Sequence changes in a nanobody against ribosomal protein bS20

The target is small ribosomal subunit protein bS20 from the FCB group of bacteria.

Target sequence: MAYPLSTKKRIRQAEKSNRRNRHYKSLVRTEIKKFMATESRESGQEKLKKIYSLVDKVAQKGILHKNRAADIKSRLSRHLNTLN

Starting nanobody, numbered sequentially rather than by an antibody scheme: QVQLQESGGGLVQAGGSLRLSCAASGTITGIVYSGWYRQAPGKQREWVAGIIDEDLIYYADFVKGRFTISRDNAKNTVFLQMNSLKPEDTAVYYCNRRYLRGGRAGNPWGKGTQVTVSS

Modelled complex:
């Protein structure tokens, strides 16, 4: 049985959305890794500002839960406080 | 300041495995970060893996699933299980732990343990 036209469009849109979501999640993970590799407070502050902006944007898009975004920001801020 | 001591390094053939340990001289409370770094001759020290708090774990891209960082229940020891070792992994491996307690921050480093991977 062939899919109705509206159903085919919804399947194609869901696949596109999933690919975009994976891209954003990968980008968040990449920026967190760069931050974790930082040994100085100055460089860490710069990277953390970038992470804050990114996780807020990704949460606004519905790709991350807002509670998850808040948790990431809180933990990384505590990490920043251990850098010189 | 707490002192750290790495162990478990040595000479191993390519494809082999090693388990590195990082022990602390005393109890560490207020731990925020535990990490492993490495430095090959003539190169800058590079980050290998890290744990934020007890459960946010990340690895450098070159690890590609070959290494596993972990902690024991007492929080006194951090491990790096290294599998499928390559000659490019040859380096001195350093442990770093960071803590905040009662207005004091600490970020001790170990003295390192040599890992040599022969082809």
């Amino acid at each position: 049985m062939a899919y109705p036209l509206s159903t085919k469009k919804r399947i194609r849109q869901a696949e596109k959305s999933n690919r975009r979501n994976r891209h954003y999640k990968s980008l968040v993970r990449t920026e967190i890794k760069k931050f974790m590799a930082t040994e100085s407070r100055e460089s860490g502050q710069e990277k953390l500002k970038k992470i804050y902006s990114l996780v807020d944007k990704v949460a606004q898009k519905g790709i991350l839960h807002k509670n998850r975004a808040a948790d990431i920001k809180s933990r990384l801020s505590r990490h920043l406080n251990t850098l010189n | 300041q707490v002192q750290l001591q790495e162990s478990g390094g040595g000479l191993v053939q390519a494809g082999g495995s090693l388990r590195l340990s990082c022990a602390a001289s005393g109890t560490i409370t207020g731990i925020v970060y535990s990490g492993w770094y490495r430095q090959a001759p003539g190169k800058q020290r590079e980050w290998v893996a890290g744990i934020i708090d007890e459960d946010l774990i990340y690895y450098a891209d070159f690890v590609k699933g070959r290494f596993t960082i972990s902690r024991d229940n007492a929080k006194n020891t951090v491990f790096l299980q290294m599998n499928s070792l390559k000659p490019e992994d040859t380096a001195v491996y350093y442990c770093n732990r960071r803590y905040l307690r009662g207005g004091r921050a600490g970020n001790p480093w170990g003295k390192g343990t040599q890992v040599t991977v022969s082809s």

Every structure and outcome here is computed, and none is measured.

Design 1 applies V32I+Y58F+L100Y to the starting binder, the first incumbent. In CDR1, V32 packs against target R78, H79 and T82. In CDR2, Y58 lies across target R29, I32, K33 and M36, while L100 in CDR3 grazes target R78, N81 and T82. The predicted effect on binding is unfavorable. F58 keeps the tyrosine's partners, but the new isoleucine loses target T82 and Y100 meets only N81. Binder D55 gains a salt bridge to target R68, while binder D53 loses one to R78 and framework packing thins. The larger side chains may unsettle the fit.

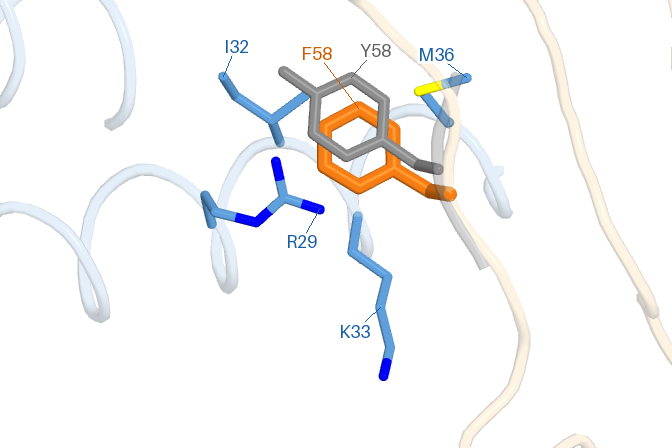
Y58F beside target R29, I32, K33 and M36, with the old side chain gray, the new one orange and target residues blue. Dashes in these pictures mark polar contacts in a single prediction; the text counts only contacts that most of the models share.

Design 2 is Y33N+Y58L+L100N. Binder Y33, in CDR1, rests on target M36 and H79, Y58 covers the patch around target K33, and L100 makes only glancing contact. With these changes in place, the binder is predicted to fall far short of the incumbent. No reliable pose emerges. Removing both aromatic rings probably costs packing surface, though no change is isolated.

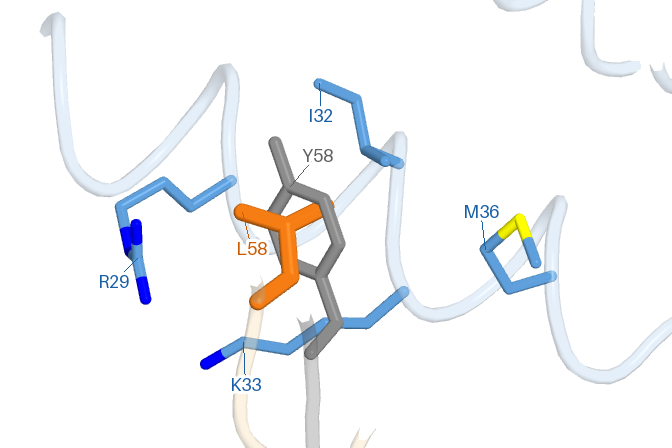
Y58L with target R29, I32, K33 and M36.

Design 3 is L56H+R98W. Binder L56, in CDR2, leans on target R75, and R98, in CDR3, on target T82 and L83. The binder carrying this pair greatly underperforms the incumbent in predicted binding. Its placement is uncertain, so the new contacts are unknown. Both changes swap a flexible side chain for a ring, which may fit poorly against the target's helix.

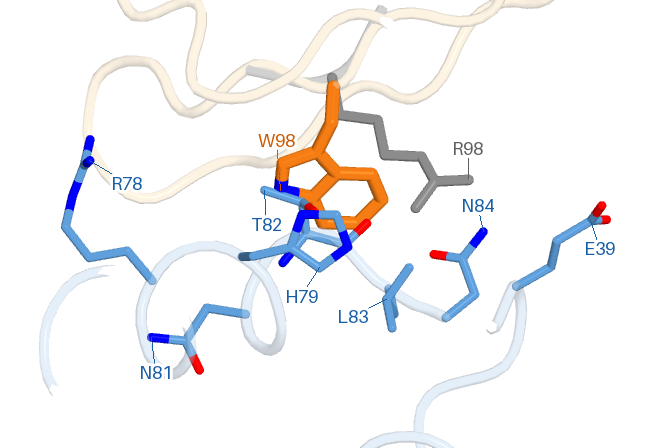
R98W laid onto the earlier design's pose, near target H79, T82 and L83.

Design 4 is Y33H+D55K. Binder Y33 packs on target M36 and H79, and D55, in CDR2, forms a salt bridge with target R75. The computed affinity trails the incumbent's by a wide margin, and the model finds no dependable arrangement. Lysine would bring a positive charge toward an arginine, and histidine offers less nonpolar surface than tyrosine. Either could be responsible.

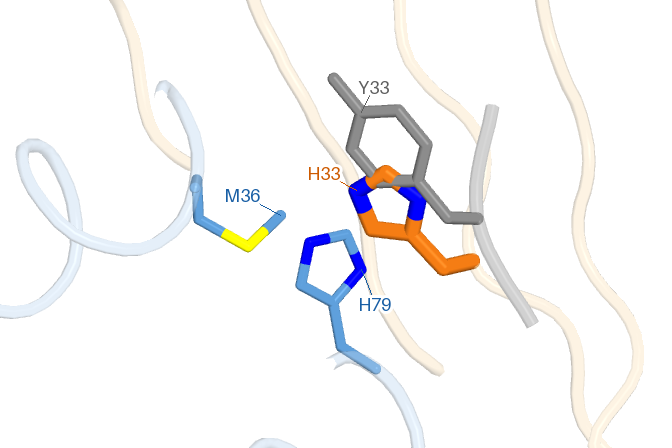
Y33H with target M36 and H79.

Design 5 is I52V+L56Q+R98G. Binder I52, in CDR2, touches target M36, L56 touches target R75, and R98 touches target T82 and L83. Introduced together, the changes are a major setback for predicted binding. The binder shifts position. V52 still reaches M36, but Q56 only brushes R68 and R75, and G98 hardly meets T82. Each change removes nonpolar surface, which likely loosens the fit.

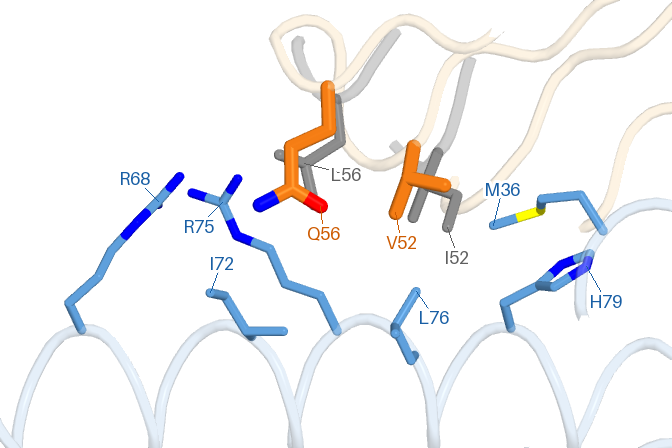
I52V and L56Q with target M36, R68, R75 and L76.

Design 6 is V32T+I52M+Y58E. Binder V32 contacts target R78, H79 and T82, I52 contacts target M36, and Y58 spans target R29, I32, K33 and M36. The predicted effect is favorable, and this becomes the incumbent. M52 reaches past M36 to target L76 and H79, suggesting that a long, flexible hydrophobic chain suits the space between the helices. E58 sets a negative charge beside basic R29 and K33. It leaves target I32, which binder L56 picks up, and T32 retains only R78. Binder D55 gains a salt bridge and a backbone hydrogen bond with target R68, while binder D53 loses its bridge to R78. The credit belongs to the set.

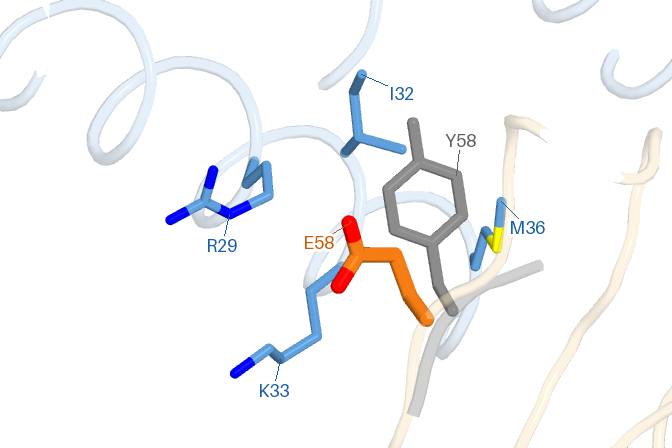
Y58E with target R29, I32, K33 and M36.

Design 7 is Y33G+E58T. Binder Y33 sits on target M36 and H79, and E58 lies along target R29, K33 and M36. With both replaced, the binder is expected to bind much more weakly than the incumbent. G33 holds no steady contact, and T58 touches target I32, K33 and M36 but misses R29. The missing ring and the missing charge are both plausible causes.

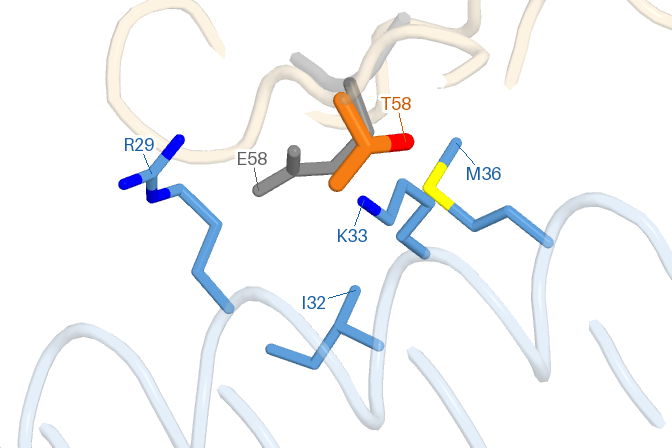
E58T with target R29, I32, K33 and M36.

Design 8 is M52N+Y59T. Binder M52 packs against target M36, L76 and H79, while Y59, in CDR2, just skims target K33. This variant falls far behind the incumbent in modelled binding and yields no trustworthy pose. Position 52 is the likelier cause, since short, polar asparagine is ill suited to a largely nonpolar patch.

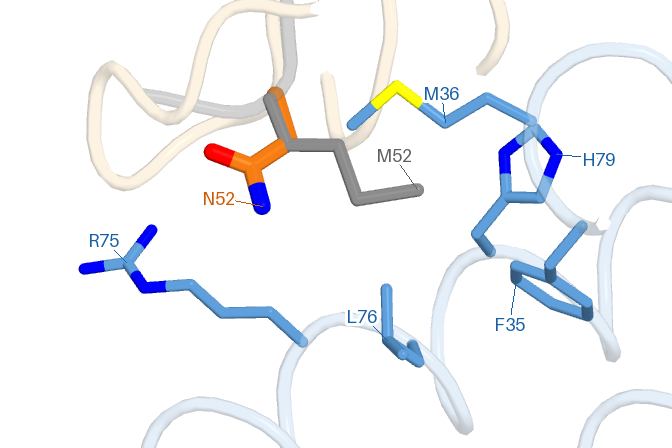
M52N laid onto the earlier design's pose, among target F35, M36, L76 and H79.

Design 9 is Y59D+R98W. Binder Y59 lightly touches target K33, and R98 packs on target T82 and hydrogen-bonds to its backbone. Predicted affinity lies far below the incumbent's. The complex cannot be placed with confidence, as in design 3. The recurrence suggests that tryptophan is too bulky at 98, although it is accompanied by another change each time.

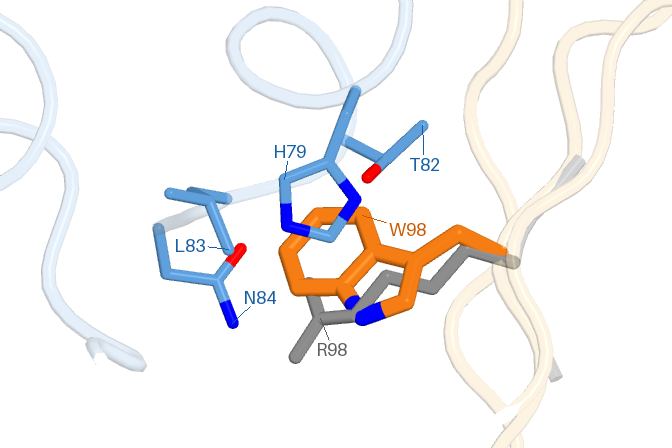
R98W laid onto the earlier design's pose, beside target H79, T82, L83 and N84.

Design 10 is T32D+L56Y+L100H. Binder T32 contacts target R78, L56 contacts target I32 and R75, and L100 grazes target R78 and N81. The combination is a large step backward for computed binding. Without a settled pose, contacts cannot explain the result. Still, histidine, glutamine and tyrosine at 56 all appear in much weaker predictions, hinting that leucine fits there.

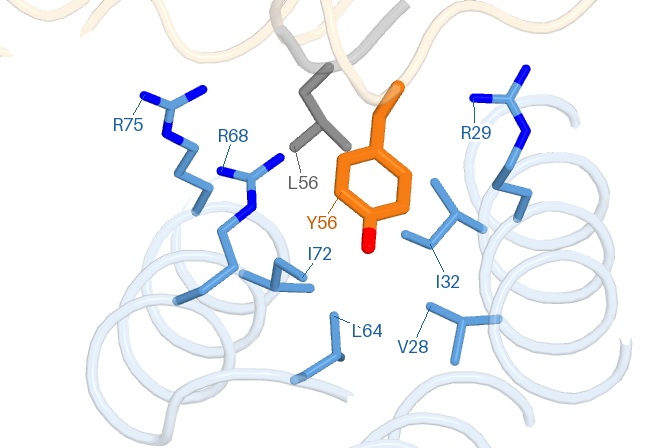
L56Y among target R29, I32, R68 and R75.

Design 11 is G50D+G106Q. Binder G50, in CDR2, lies just within reach of target M36, and G106, in CDR3, has no lasting target contact. The predicted effect is strongly unfavorable, with no credible pose. Glycine may leave room for M36, whereas aspartate would crowd it and bury a charge.

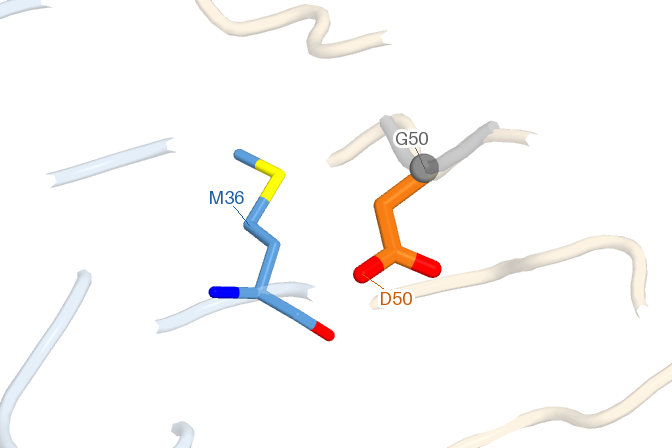
G50D laid onto the earlier design's pose, next to target M36.

Design 12 is Y59H+R98K. Binder Y59 skims target K33, and R98 holds target T82 through packing and a backbone hydrogen bond. With this pair in place, the binder is predicted to outbind the incumbent and replaces it. H59 remains marginal. K98 gives up the hydrogen bond but packs on target H79, T82 and L83. The slimmer lysine may settle more closely against the end of the helix, though its effect is not isolated.

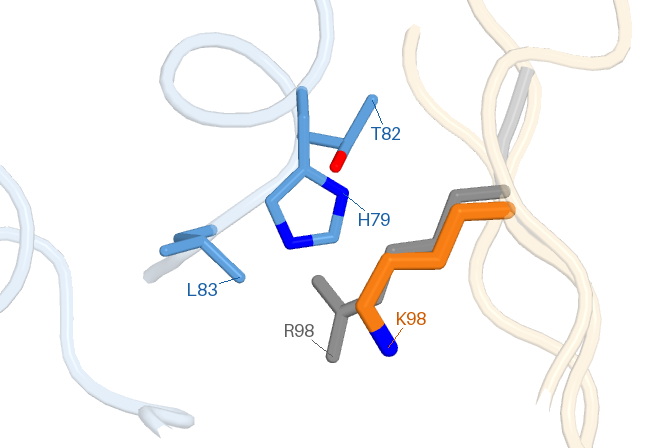
R98K with target H79, T82 and L83.

Design 13 is G50E+D53N. Binder G50 borders target M36. D53, in CDR2, packs and forms a salt bridge with target R75, but also sits near the like charge of target D71. The resulting binder does far worse than the incumbent in predicted binding, and its position is unresolved. As in design 11, an acid at 50 may crowd M36. Asparagine at 53 also forfeits the salt bridge.

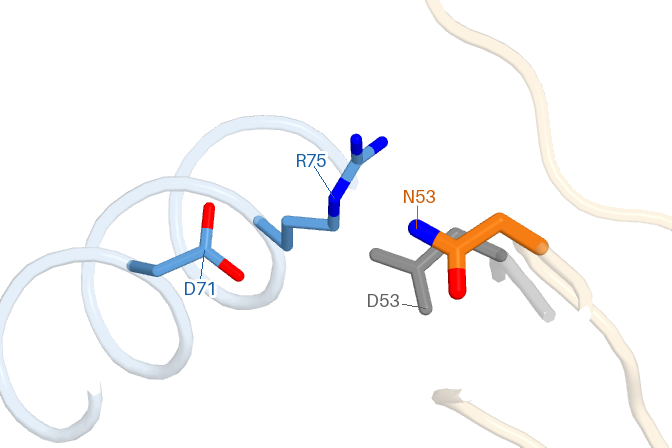
D53N laid onto the earlier design's pose, near target D71 and R75.

Design 14 is D55W+E58Q+K98H. Binder D55 pairs with target R68 while lying near acidic D71. E58 forms a salt bridge with target R29, and K98 packs on target H79, T82 and L83. The computed affinity roughly equals that of the incumbent, which stays. W55 packs on target R68, D71 and I72 and hydrogen-bonds to D71. Q58 trades R29 for target I32, and H98 loses L83 but hydrogen-bonds to T82. Binder N107 adds hydrogen bonds to target T82 and N84. These gains may offset the lost salt bridges.

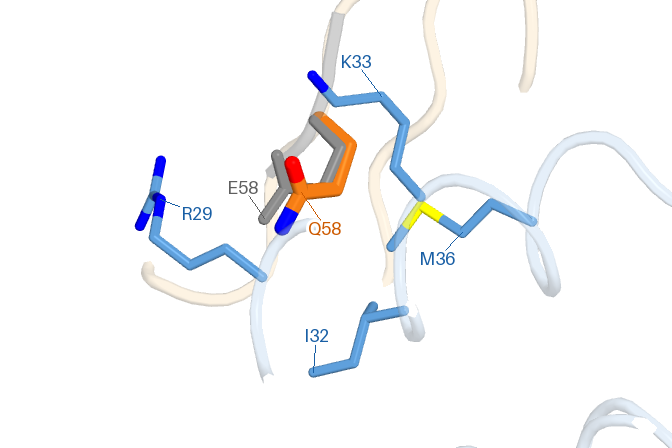
E58Q with target R29, I32, K33 and M36.

Design 15 is G50Q+E58W. Binder G50 adjoins target M36, and E58 lies on target K33 and M36 while pairing with R29. The changes are a severe setback for predicted binding, and no firm pose results. Glutamine is neutral, so size could be the shared problem at 50, although the large tryptophan at 58 may contribute.

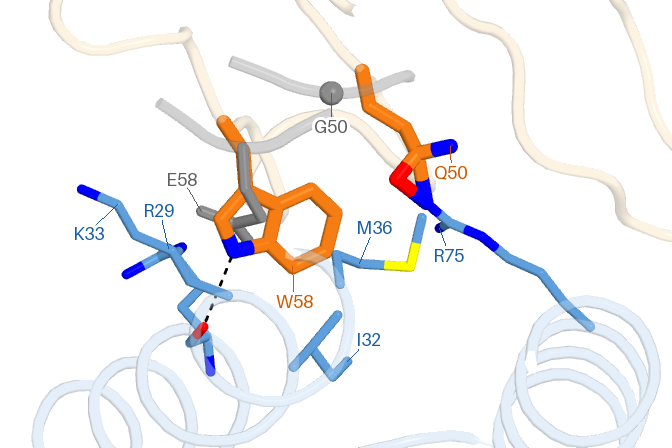
E58W and G50Q with target R29, I32, K33, M36 and R75.

Design 16 is D53S+G106E. Binder D53 bridges to target R75 close to target D71, and G106 makes no stable contact. The modelled effect is favorable, giving a new incumbent. S53 still packs on R75, and removing the repulsion from D71 may outweigh losing the salt bridge. Binder M52 gains a backbone hydrogen bond with R75, and binder N107 bonds to the backbone of T82. E106 has no steady partner, but might complement the target's overall positive charge. Since the acid at 53 proves dispensable, G50E looks the likelier cause in design 13.

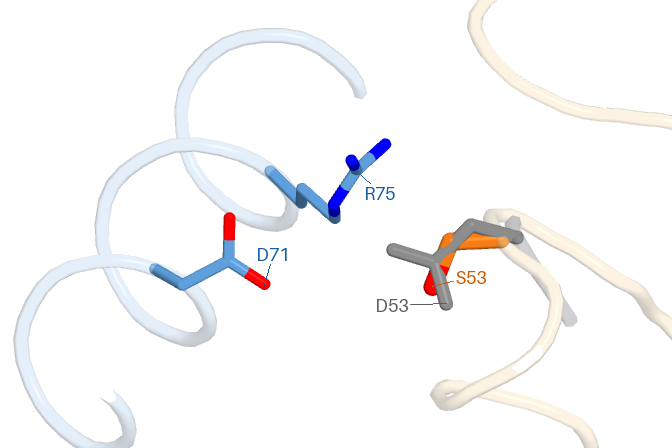
D53S with target D71 and R75.

Design 17 is Y33N+M52V. Binder Y33 rests on target M36 and H79, and M52 packs against target F35, M36, L76 and H79. With these changes, the binder is expected to underperform the incumbent badly. N33 packs on and hydrogen-bonds to H79 but loses M36. V52 meets M36, R75 and L76 but misses F35 and H79. Binder L56 moves from target I32 to L76, and binder K64 approaches the like charges of target R29 and K33. Smaller side chains probably leave the center underfilled.

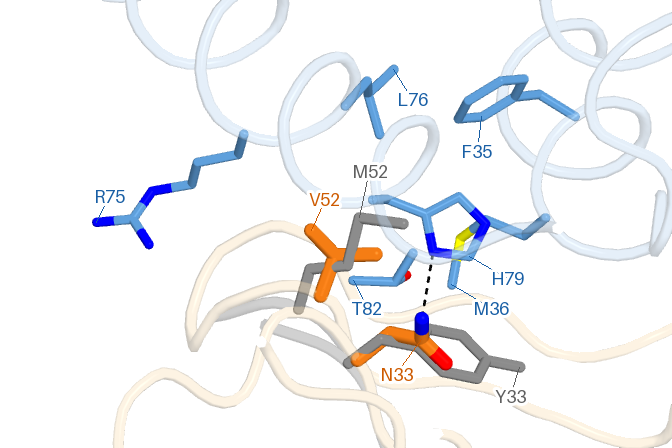
M52V and Y33N with target F35, M36, L76 and H79.

Design 18 is I28D+N107S. Binder I28, in CDR1, has no steady target contact, and N107, in CDR3, hydrogen-bonds to the backbone of target T82. The binder carrying both outperforms the incumbent in predicted binding and takes its place. Neither new residue holds a contact, but binder L100 now packs on target R78 and N81. CDR3 may settle differently, or the added negative charge may help. The contacts do not fully explain the gain.

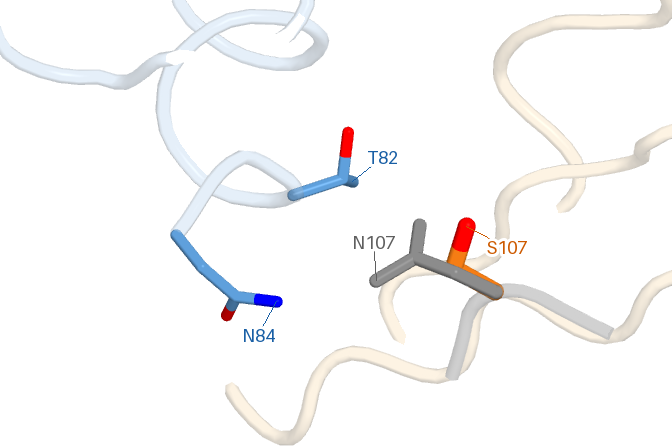
N107S near target T82 and N84.

Design 18 is the best overall, with a confidently modelled interface and far better predicted binding than the start. It carries I28D+V32T+I52M+D53S+Y58E+Y59H+R98K+G106E+N107S.

Final sequence: QVQLQESGGGLVQAGGSLRLSCAASGTDTGITYSGWYRQAPGKQREWVAGIMSEDLIEHADFVKGRFTISRDNAKNTVFLQMNSLKPEDTAVYYCNRKYLRGGRAESPWGKGTQVTVSS

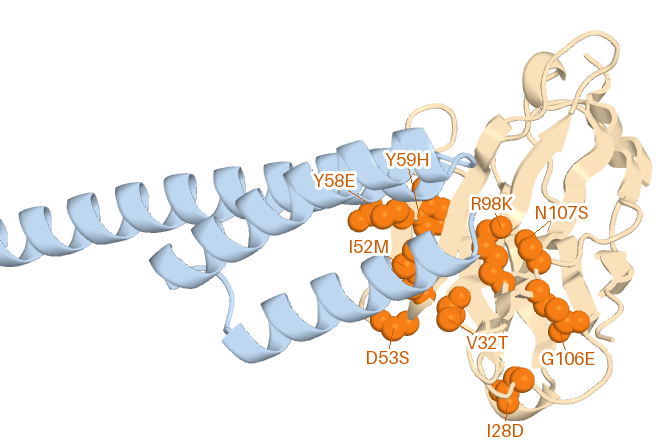
The final complex, with the target pale blue, the binder pale orange and side chains that differ from the start as orange spheres.

The predictions favor a hydrophobic center over target M36, L76 and H79, with a long methionine at binder 52, tyrosine at 33 and glycine at 50. Binder L56 covers target I32 and R75, and framework W47 covers target K33, M36 and A37. Around this center they favor complementary charges: binder E58 with target R29, binder D61 with target K33, and binder R45 with target E39. Near target D71, a small neutral serine suits binder 53, while 55 accepts aspartate or, alongside other changes, tryptophan. Along target R78 to T82, the favored binder residues are threonine at 32, a slim lysine at 98 and leucine at 100.

Because changes always come in groups, each preference is an inference. The predictions argue against shrinking binder 33 or 52, adding a bulky or acidic side chain at 50, replacing leucine at 56, putting lysine at 55, and using tryptophan or glycine at 98.